# Editing a nanobody against a secreted Mycobacterium protein

## Starting design

The starting design is a 122-residue nanobody set against a largely helical surface of a secreted Mycobacterium protein.

Target sequence (possibly a single domain): MTTIKVLRAAALGVLAANMTLLASTPVDAGPPDWCTSVTAPDNQLTPCYRSYTLGQSWARQAFLHETTSVGKRPRDVIGTAQQAADFCRAGLLQVPSELRPDQRAFLMGCAEVLGGLAESHGIKW

Starting nanobody: QVQLQESGGGLVQAGGSLRLSCAASGSTSFFFASGWYRQAPGKEREFVATIALGGITYYADSVKGRFTISRDNAKNTVYLQMNSLKPEDTAVYYCAVIPIVSPRDPESPRYWGQGTQVTVSS

Modelled complex:
């Protein structure tokens, strides 16, 4: 219950507001406009784009692990907005400092994937 | 519990190449990140390279363009291809992994290998 809750709520609010639009948006929409994906020098992605992608990957892989290997029901993992926020924060805390994670980008990528997972399982926040 | 076994170290002439391997045993193919670190005598351990979820890679500036990290998920093994080796690359190289842990318990242990010596002679 910290300052990260405000950022997470805003990201989840954006995703929730777009629930109806998700049916009409491209599957591979990519990162937000403020998060350029222009190829970084030295063949490395920008920190923003890396962090957005890591957030998406965290959401998919950790949710899969929790619901298959651990055996939790989807609503036990992301049944509330607070659970989804805590889920994404847990992933952000695991990012090695060497990657210099962009917190906003990570949380956005994670929240977008969790929003889709919640919808597909009939979970409303 | 995760156990890591490094291999592939040794003595090589400057300009040469080595490939390090880090095989994980004990449990899982679900690592948030896997990486290589090194420590030269009298120096602090320093980051070399990491490969994270989604295939995201990142390298220390001192090894960019010369080293390549990769992962074989079927073998649960991470590799470090080291080309154009310099005497300054001489160090003990450590593999480390961060397993995926429960989102409700975010404390994630980092597991370390025992290290493998790389010596680059001029």
């Amino acid at each position: 219950m910290t300052t990260i809750k405000v950022l997470r709520a805003a990201a989840l609010g954006v995703l929730a507001a777009n629930m109806t639009l998700l049916a009409s948006t491209p599957v591979d929409a990519g990162p937000p406009d403020w998060c350029t994906s222009v190829t970084a020098p030295d063949n490395q992605l920008t920190p923003c784009y890396r962090s957005y992608t890591l957030g998406q990957s965290w959401a998919r892989q950790a949710f899969l692990h929790e619901t298959t290997s651990v055996g939790k029901r989807p609503r036990d993992v992301i049944g509330t907005a607070q659970q989804a926020a805590d889920f994404c924060r847990a992933g952000l805390l695991q990012v090695p400092s060497e990657l210099r994670p962009d917190q906003r980008a990570f949380l956005m990528g994670c929240a977008e994937v969790l929003g889709g997972l919640a919808e597909s399982h009939g979970i409303k926040w | 519990q995760v156990q890591l076994q490094e291999s592939g170290g040794g003595l090589v002439q400057a300009g040469g190449s080595l490939r390090l391997s880090c095989a994980a045993s004990g449990s899982t193919s679900f690592f948030f990140a896997s990486g290589w670190y090194r420590q030269a005598p009298g120096k602090e351990r320093e980051f070399v390279a990491t490969i994270a979820l989604g295939g995201i890679t990142y390298y220390a500036d001192s090894v960019k363009g010369r080293f390549t990290i990769s992962r074989d998920n079927a073998k649960n093994t991470v590799y470090l291809q080291m080309n154009s080796l310099k005497p300054e690359d001489t160090a003990v190289y450590y593999c480390a992994v961060i397993p995926i842990v429960s989102p409700r318990d975010p404390e994630s242990p980092r597991y370390w290998g025992q290290g493998t010596q790389v010596t680059v002679s001029s």

All structures and outcomes here are computational predictions, not measurements. Numbering runs sequentially along each chain, without an antibody scheme.

The binder's CDR1 rests on target Trp58 and the Gln94 to Pro96 stretch. CDR2 follows the target helix from Arg50 to Trp58, CDR3 reaches target Glu66 and Phe87, and framework Tyr37 hydrogen-bonds to target Glu98. Each trial edits the parent sequence, meaning the best design so far.

## Trial 1: L53S+Y58E

In CDR2, Leu53 packs against target Ser57 and Trp58. Binder Tyr58 touches target Gln44, Arg50, Glu98 and Leu99 and hydrogen-bonds to target Arg100. The L53S+Y58E variant shows reduced predicted binding and is dropped.

Binder Ser53 hydrogen-bonds to target Gln61, and binder Glu58 forms a salt bridge with target Arg50. These polar links may not repay the lost packing, though either edit could be responsible.

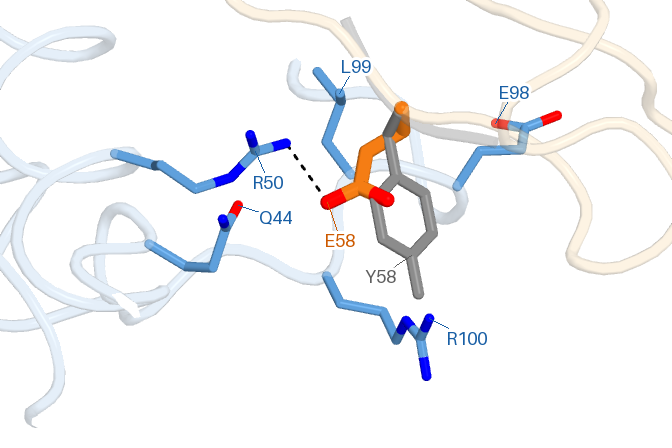
Y58E with target Gln44, Arg50, Glu98, Leu99 and Arg100, showing the old side chain in gray, the new in orange and target residues in blue. Here and below, any dashes link polar atoms that lie close in one sampled model; only those that persist from model to model count as bonds in the text.

## Trial 2: R104S

Arg104 in CDR3 lies close to another positive charge, target Lys72. R104S is predicted to help binding and enters the parent sequence.

The serine only grazes target Lys72, so the gain probably comes from relieving charge repulsion.

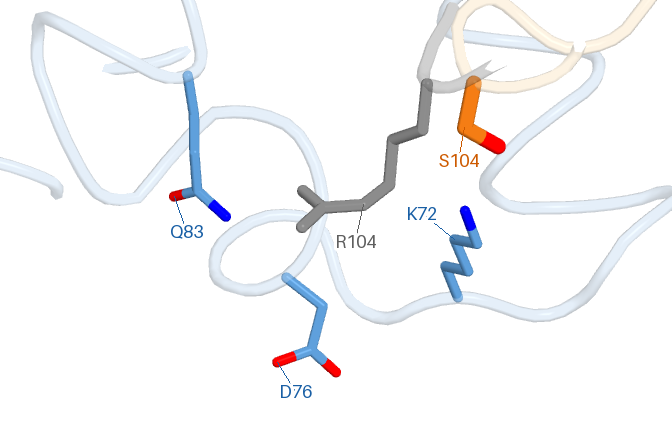
R104S with target Lys72, Asp76 and Gln83.

## Trial 3: I56T+I98T

Ile56 in CDR2 packs against target Leu45, Arg50 and Thr53, and Ile98 in CDR3 against target Pro96. Compared with the parent sequence, I56T+I98T ranks lower for predicted binding and is set aside.

Binder Thr56 keeps only target Arg50, while binder Thr98 brushes target Gln94 and Pro96. Threonine is smaller and more polar than isoleucine, so thinner hydrophobic packing at one or both sites is the likely cost.

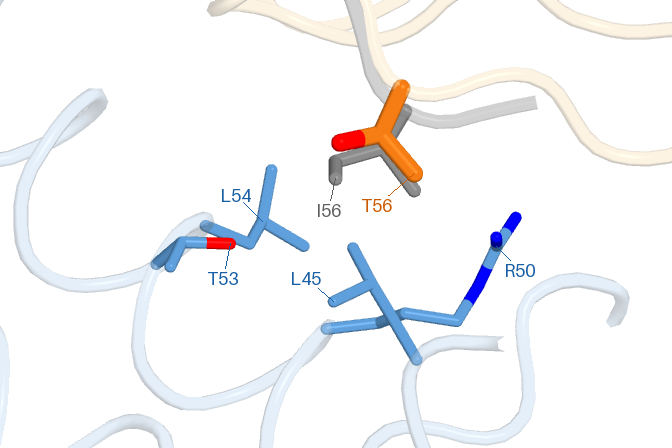
I56T with target Leu45, Arg50, Thr53 and Leu54.

## Trial 4: F30S+F32W

In CDR1, Phe30 lightly touches target Gln61, and Phe32 sits among target Leu54, Trp58, Gln94, Val95 and Pro96. With F30S+F32W, the binder is expected to hold the target more loosely, so neither edit is kept.

Binder Ser30 hydrogen-bonds to target Gln61, and Trp32 adds target Phe106 to the old ring's partners. However, binder Thr50 leaves target Leu99, and binder Lys64 loses its salt bridge to target Asp42. The larger ring may shift the binder, but its effect is not isolated.

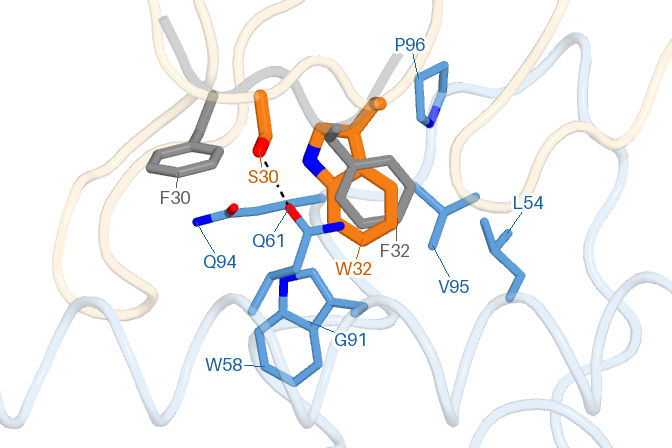
F32W and F30S with target Leu54, Trp58, Gln61, Gly91, Gln94, Val95 and Pro96.

## Trial 5: F32P+L53F

Binder Phe32 occupies the pocket between target Trp58 and Val95, while binder Leu53 touches target Ser57, Trp58 and Gln61. The F32P+L53F variant shows sharply reduced predicted binding and is discarded.

Binder Pro32 scarcely reaches target Trp58, and binder Phe53 retains only target Ser57 and Gln61. Emptying the pocket plausibly does much of the damage, although both edits remove packing.

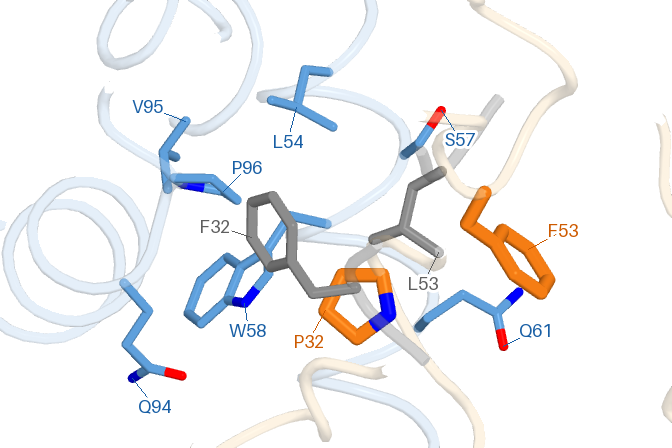
F32P and L53F with target Leu54, Ser57, Trp58, Gln61, Gln94, Val95 and Pro96.

## Trial 6: A33I+V101H

Ala33 in CDR1 touches target Pro96, and Val101 in CDR3 skims target Trp58 and Gln94. A33I+V101H helps binding in the model, and both edits are carried forward.

Binder Ile33 covers target Val95, Pro96 and Leu99, a nonpolar patch suited to a larger aliphatic side chain. Binder His101 only grazes target His65 and Gln94, while neighboring Ile100 now packs against target His65. Filling the patch is the simpler explanation, but either edit may contribute.

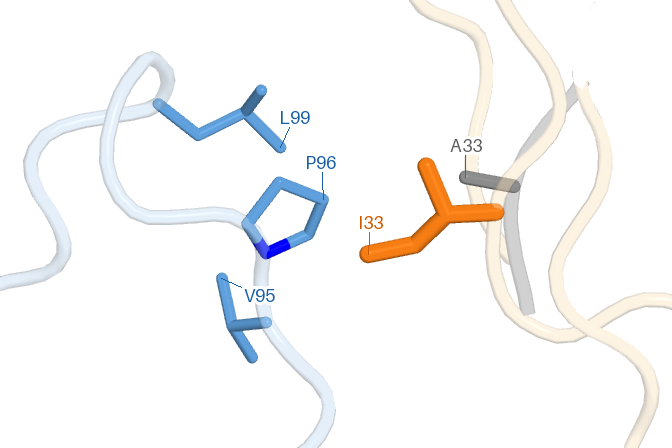
A33I with target Val95, Pro96 and Leu99.

## Trial 7: A52L+Y58D

In CDR2, Ala52 hardly reaches target Leu54, and Tyr58 lies against target Gln44, Arg50 and Leu99. A52L+Y58D ranks above the parent sequence for predicted binding and replaces it.

Binder Leu52 packs against target Leu54, and binder Asp58 forms a salt bridge with target Arg50. Nearby, the backbone of binder Leu53 gains a hydrogen bond to target Ser57, and binder Ile56 reaches target Tyr49. CDR2 seems better seated. Glutamate made the same salt bridge in a losing pair in trial 1, so that bridge alone does not ensure a gain.

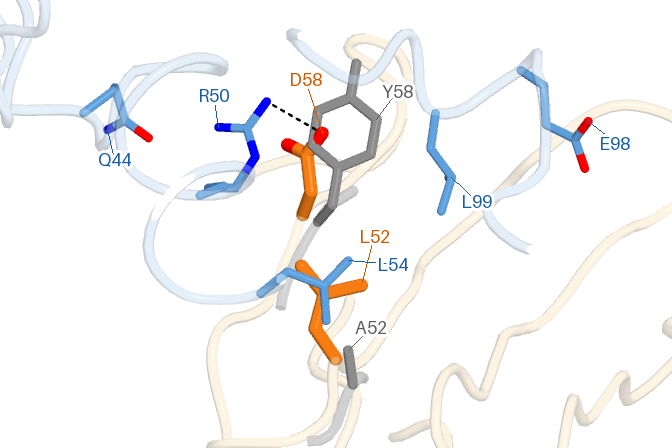
Y58D and A52L with target Gln44, Arg50, Leu54, Glu98 and Leu99.

## Trial 8: S104G

Binder Ser104 makes only glancing contact with target Lys72. With S104G, the binder is expected to bind about as well as the parent sequence, which keeps its serine.

Glycine has no stable target contact. This supports the idea that removing arginine mattered more than adding serine.

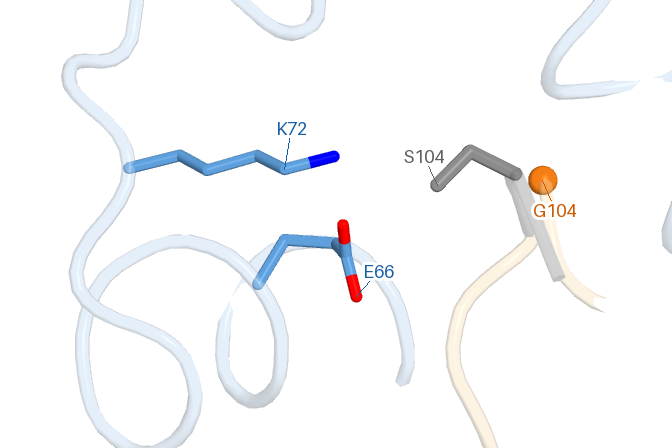
S104G with target Glu66 and Lys72.

## Trial 9: L52I

Binder Leu52 rests against target Leu54. The L52I variant shows greatly reduced predicted binding, so leucine stays.

Isoleucine still touches target Leu54, and binder Phe47 gains contact with target Glu98, so the contacts do not explain the drop. Branching next to the backbone may fit poorly here.

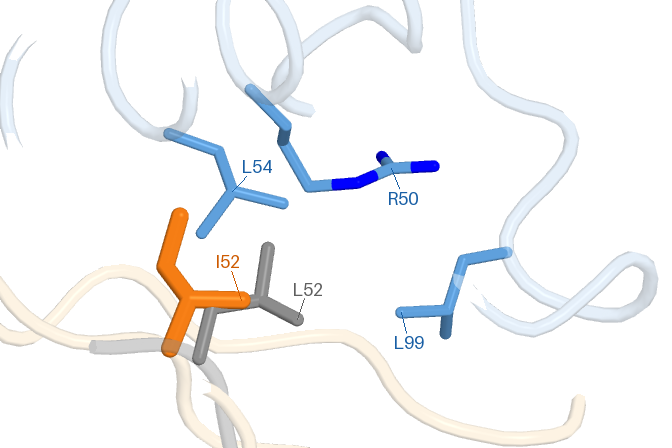
L52I with target Arg50, Leu54 and Leu99.

## Trial 10: I33Y+S102Y

Binder Ile33 covers target Val95, Pro96 and Leu99, and Ser102 in CDR3 hydrogen-bonds to target Glu66. I33Y+S102Y is predicted to hurt binding badly and is not retained.

Binder Tyr33 misses target Val95, while Tyr102 hydrogen-bonds to target Gln61 and packs against target Ala62 and His65. Binder Phe32 loses target Phe106, and the backbone bond to target Ser57 disappears. One or both bulky rings may push the binder out of its close fit.

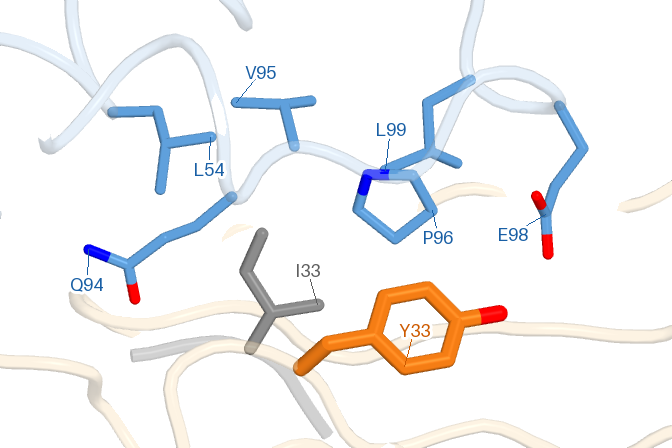
I33Y with target Leu54, Gln94, Val95, Pro96, Glu98 and Leu99.

## Trial 11: G54R+S108I

Gly54 in CDR2 just brushes target Ser57, and Ser108 in CDR3 hydrogen-bonds to target Gln94. Against the parent sequence, G54R+S108I ranks lower for computed binding and is dropped.

Binder Arg54 packs against target Thr53 and Ser57, and Ile108 touches target Gln94 without the hydrogen bond. CDR2 loses its backbone bond to target Ser57 and its contact with target Tyr49. Replacing the flexible glycine may unsettle that loop, though the edits are not separated.

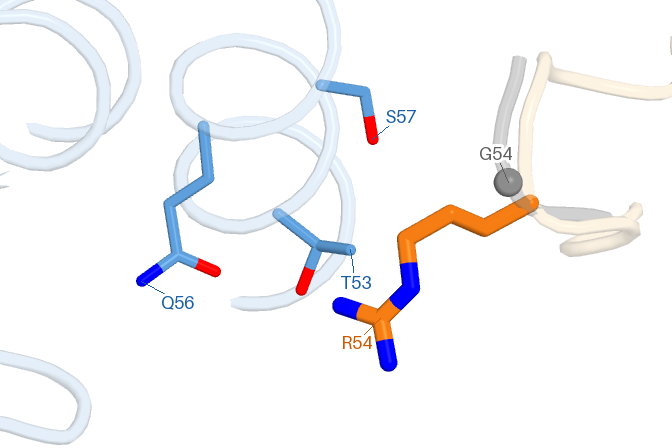
G54R with target Thr53, Gln56 and Ser57.

## Trial 12: F32L

Binder Phe32 now contacts target Leu54, Trp58, Gln94, Val95 and Phe106. With F32L, the binder is predicted to bind far more loosely, and phenylalanine remains.

Leucine falls short of target Val95 and Phe106, and binder Ile100 loses target Trp58 and His65. This single edit suggests that hydrophobicity is not enough. Taken with the proline and tryptophan variants, it points to a pocket matched to a phenyl ring.

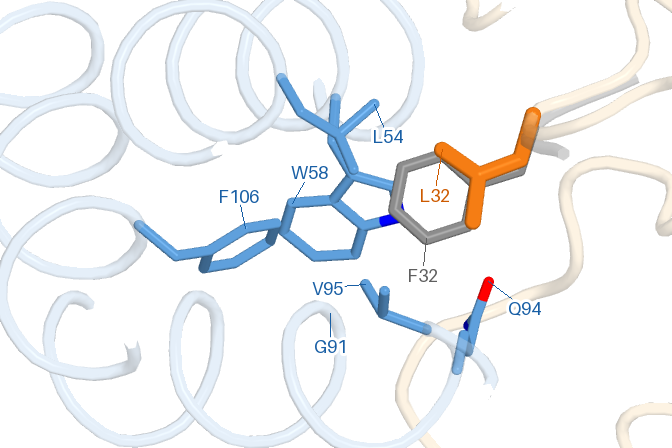
F32L with target Leu54, Trp58, Gly91, Gln94, Val95 and Phe106.

## Trial 13: L52V+S102R

Binder Leu52 packs against target Leu54, and binder Ser102 hydrogen-bonds to target Glu66. The L52V+S102R variant shows much weaker predicted binding and is discarded.

Its placement on the target is too uncertain to read contacts from. Valine shares isoleucine's branching and may fit poorly for the same reason, but the arginine could also be responsible.

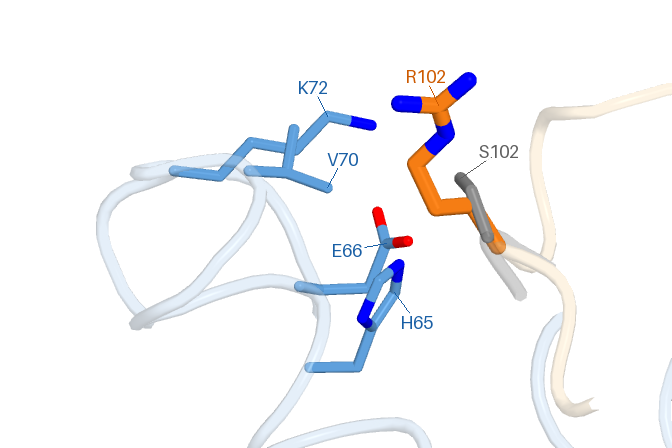
S102R with target His65, Glu66, Val70 and Lys72.

## Trial 14: F30Y+S108L

Binder Phe30 leans on target Gln61, and binder Ser108 hydrogen-bonds to target Gln94. F30Y+S108L is predicted to neither help nor hurt appreciably, so the parent sequence stands.

Binder Tyr30 preserves the ring contact, while Leu108 finds no lasting partner. The serine's hydrogen bond appears dispensable, which hints that G54R was the costlier edit in trial 11.

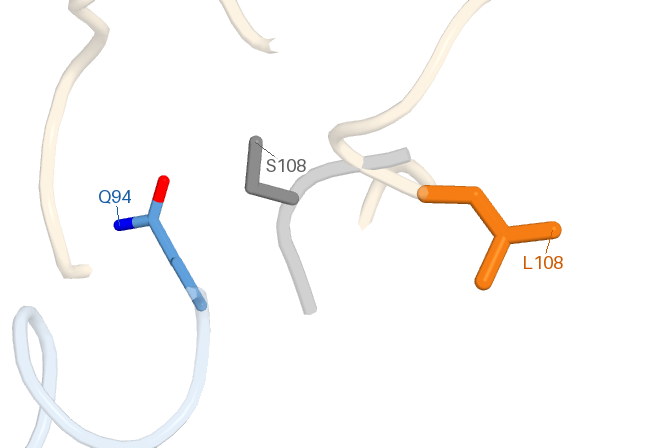
S108L with target Gln94.

## Trial 15: S102I+S108L

Binder Ser102 and Ser108 hydrogen-bond to target Glu66 and Gln94, respectively. S102I+S108L ranks about level with the parent sequence for predicted binding and is not adopted.

Binder Ile102 packs against target Trp58, Phe87 and Ala90, while neighboring Pro103 gives up target Trp58 and Glu66. Binder Leu108 again has no stable contact. CDR3 appears to trade one set of contacts for a comparable one.

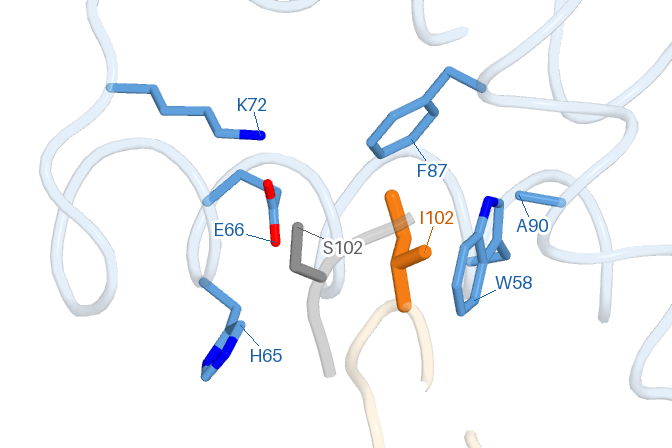
S102I with target Trp58, His65, Glu66, Lys72, Phe87 and Ala90.

## Final design

The best design comes from trial 7 and carries A33I+A52L+Y58D+V101H+R104S. Its predicted binding is far better than the starting design's, and its interface is modelled with confidence.

Final nanobody: QVQLQESGGGLVQAGGSLRLSCAASGSTSFFFISGWYRQAPGKEREFVATILLGGITDYADSVKGRFTISRDNAKNTVYLQMNSLKPEDTAVYYCAVIPIHSPSDPESPRYWGQGTQVTVSS

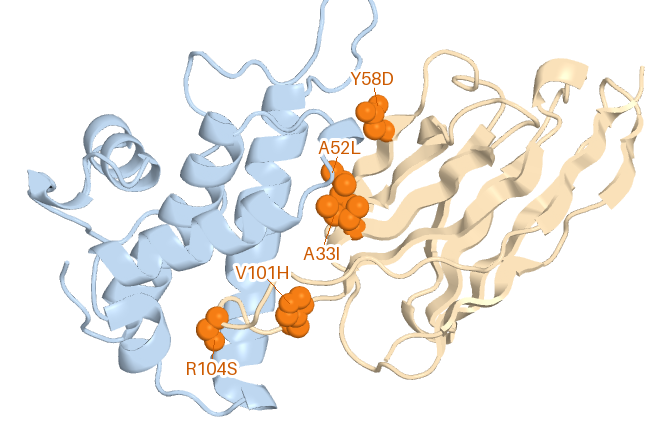
The whole final complex, with the target pale blue, the binder pale orange and side chains that differ from the start as orange spheres.

## What the target wants

The predictions favor a closely fitted hydrophobic core. Its clearest requirements are binder Phe32, in the pocket lined by target Leu54, Trp58, Val95 and Phe106, and binder Leu52 against target Leu54. Even conservative substitutions at either position are costly. Paired edits also support an aliphatic side chain like binder Ile33 over target Val95, Pro96 and Leu99, along with the packing of binder Leu53, Ile56 and Ile98.

Around that core, the favored design pairs binder Asp58 with target Arg50, and binder Tyr37 and Arg110 with target Glu98. Binder position 104 does best small and uncharged beside target Lys72. There is some latitude at binder positions 30 (phenylalanine or tyrosine), 102 (serine or isoleucine) and 108 (serine or leucine).

The predictions argue against positive charge near target Lys72, branching next to the backbone at binder position 52 and a smaller side chain at binder position 32. Less firmly, they discourage replacing binder Gly54, crowding the interface with larger rings, or trading hydrophobic packing for small polar residues.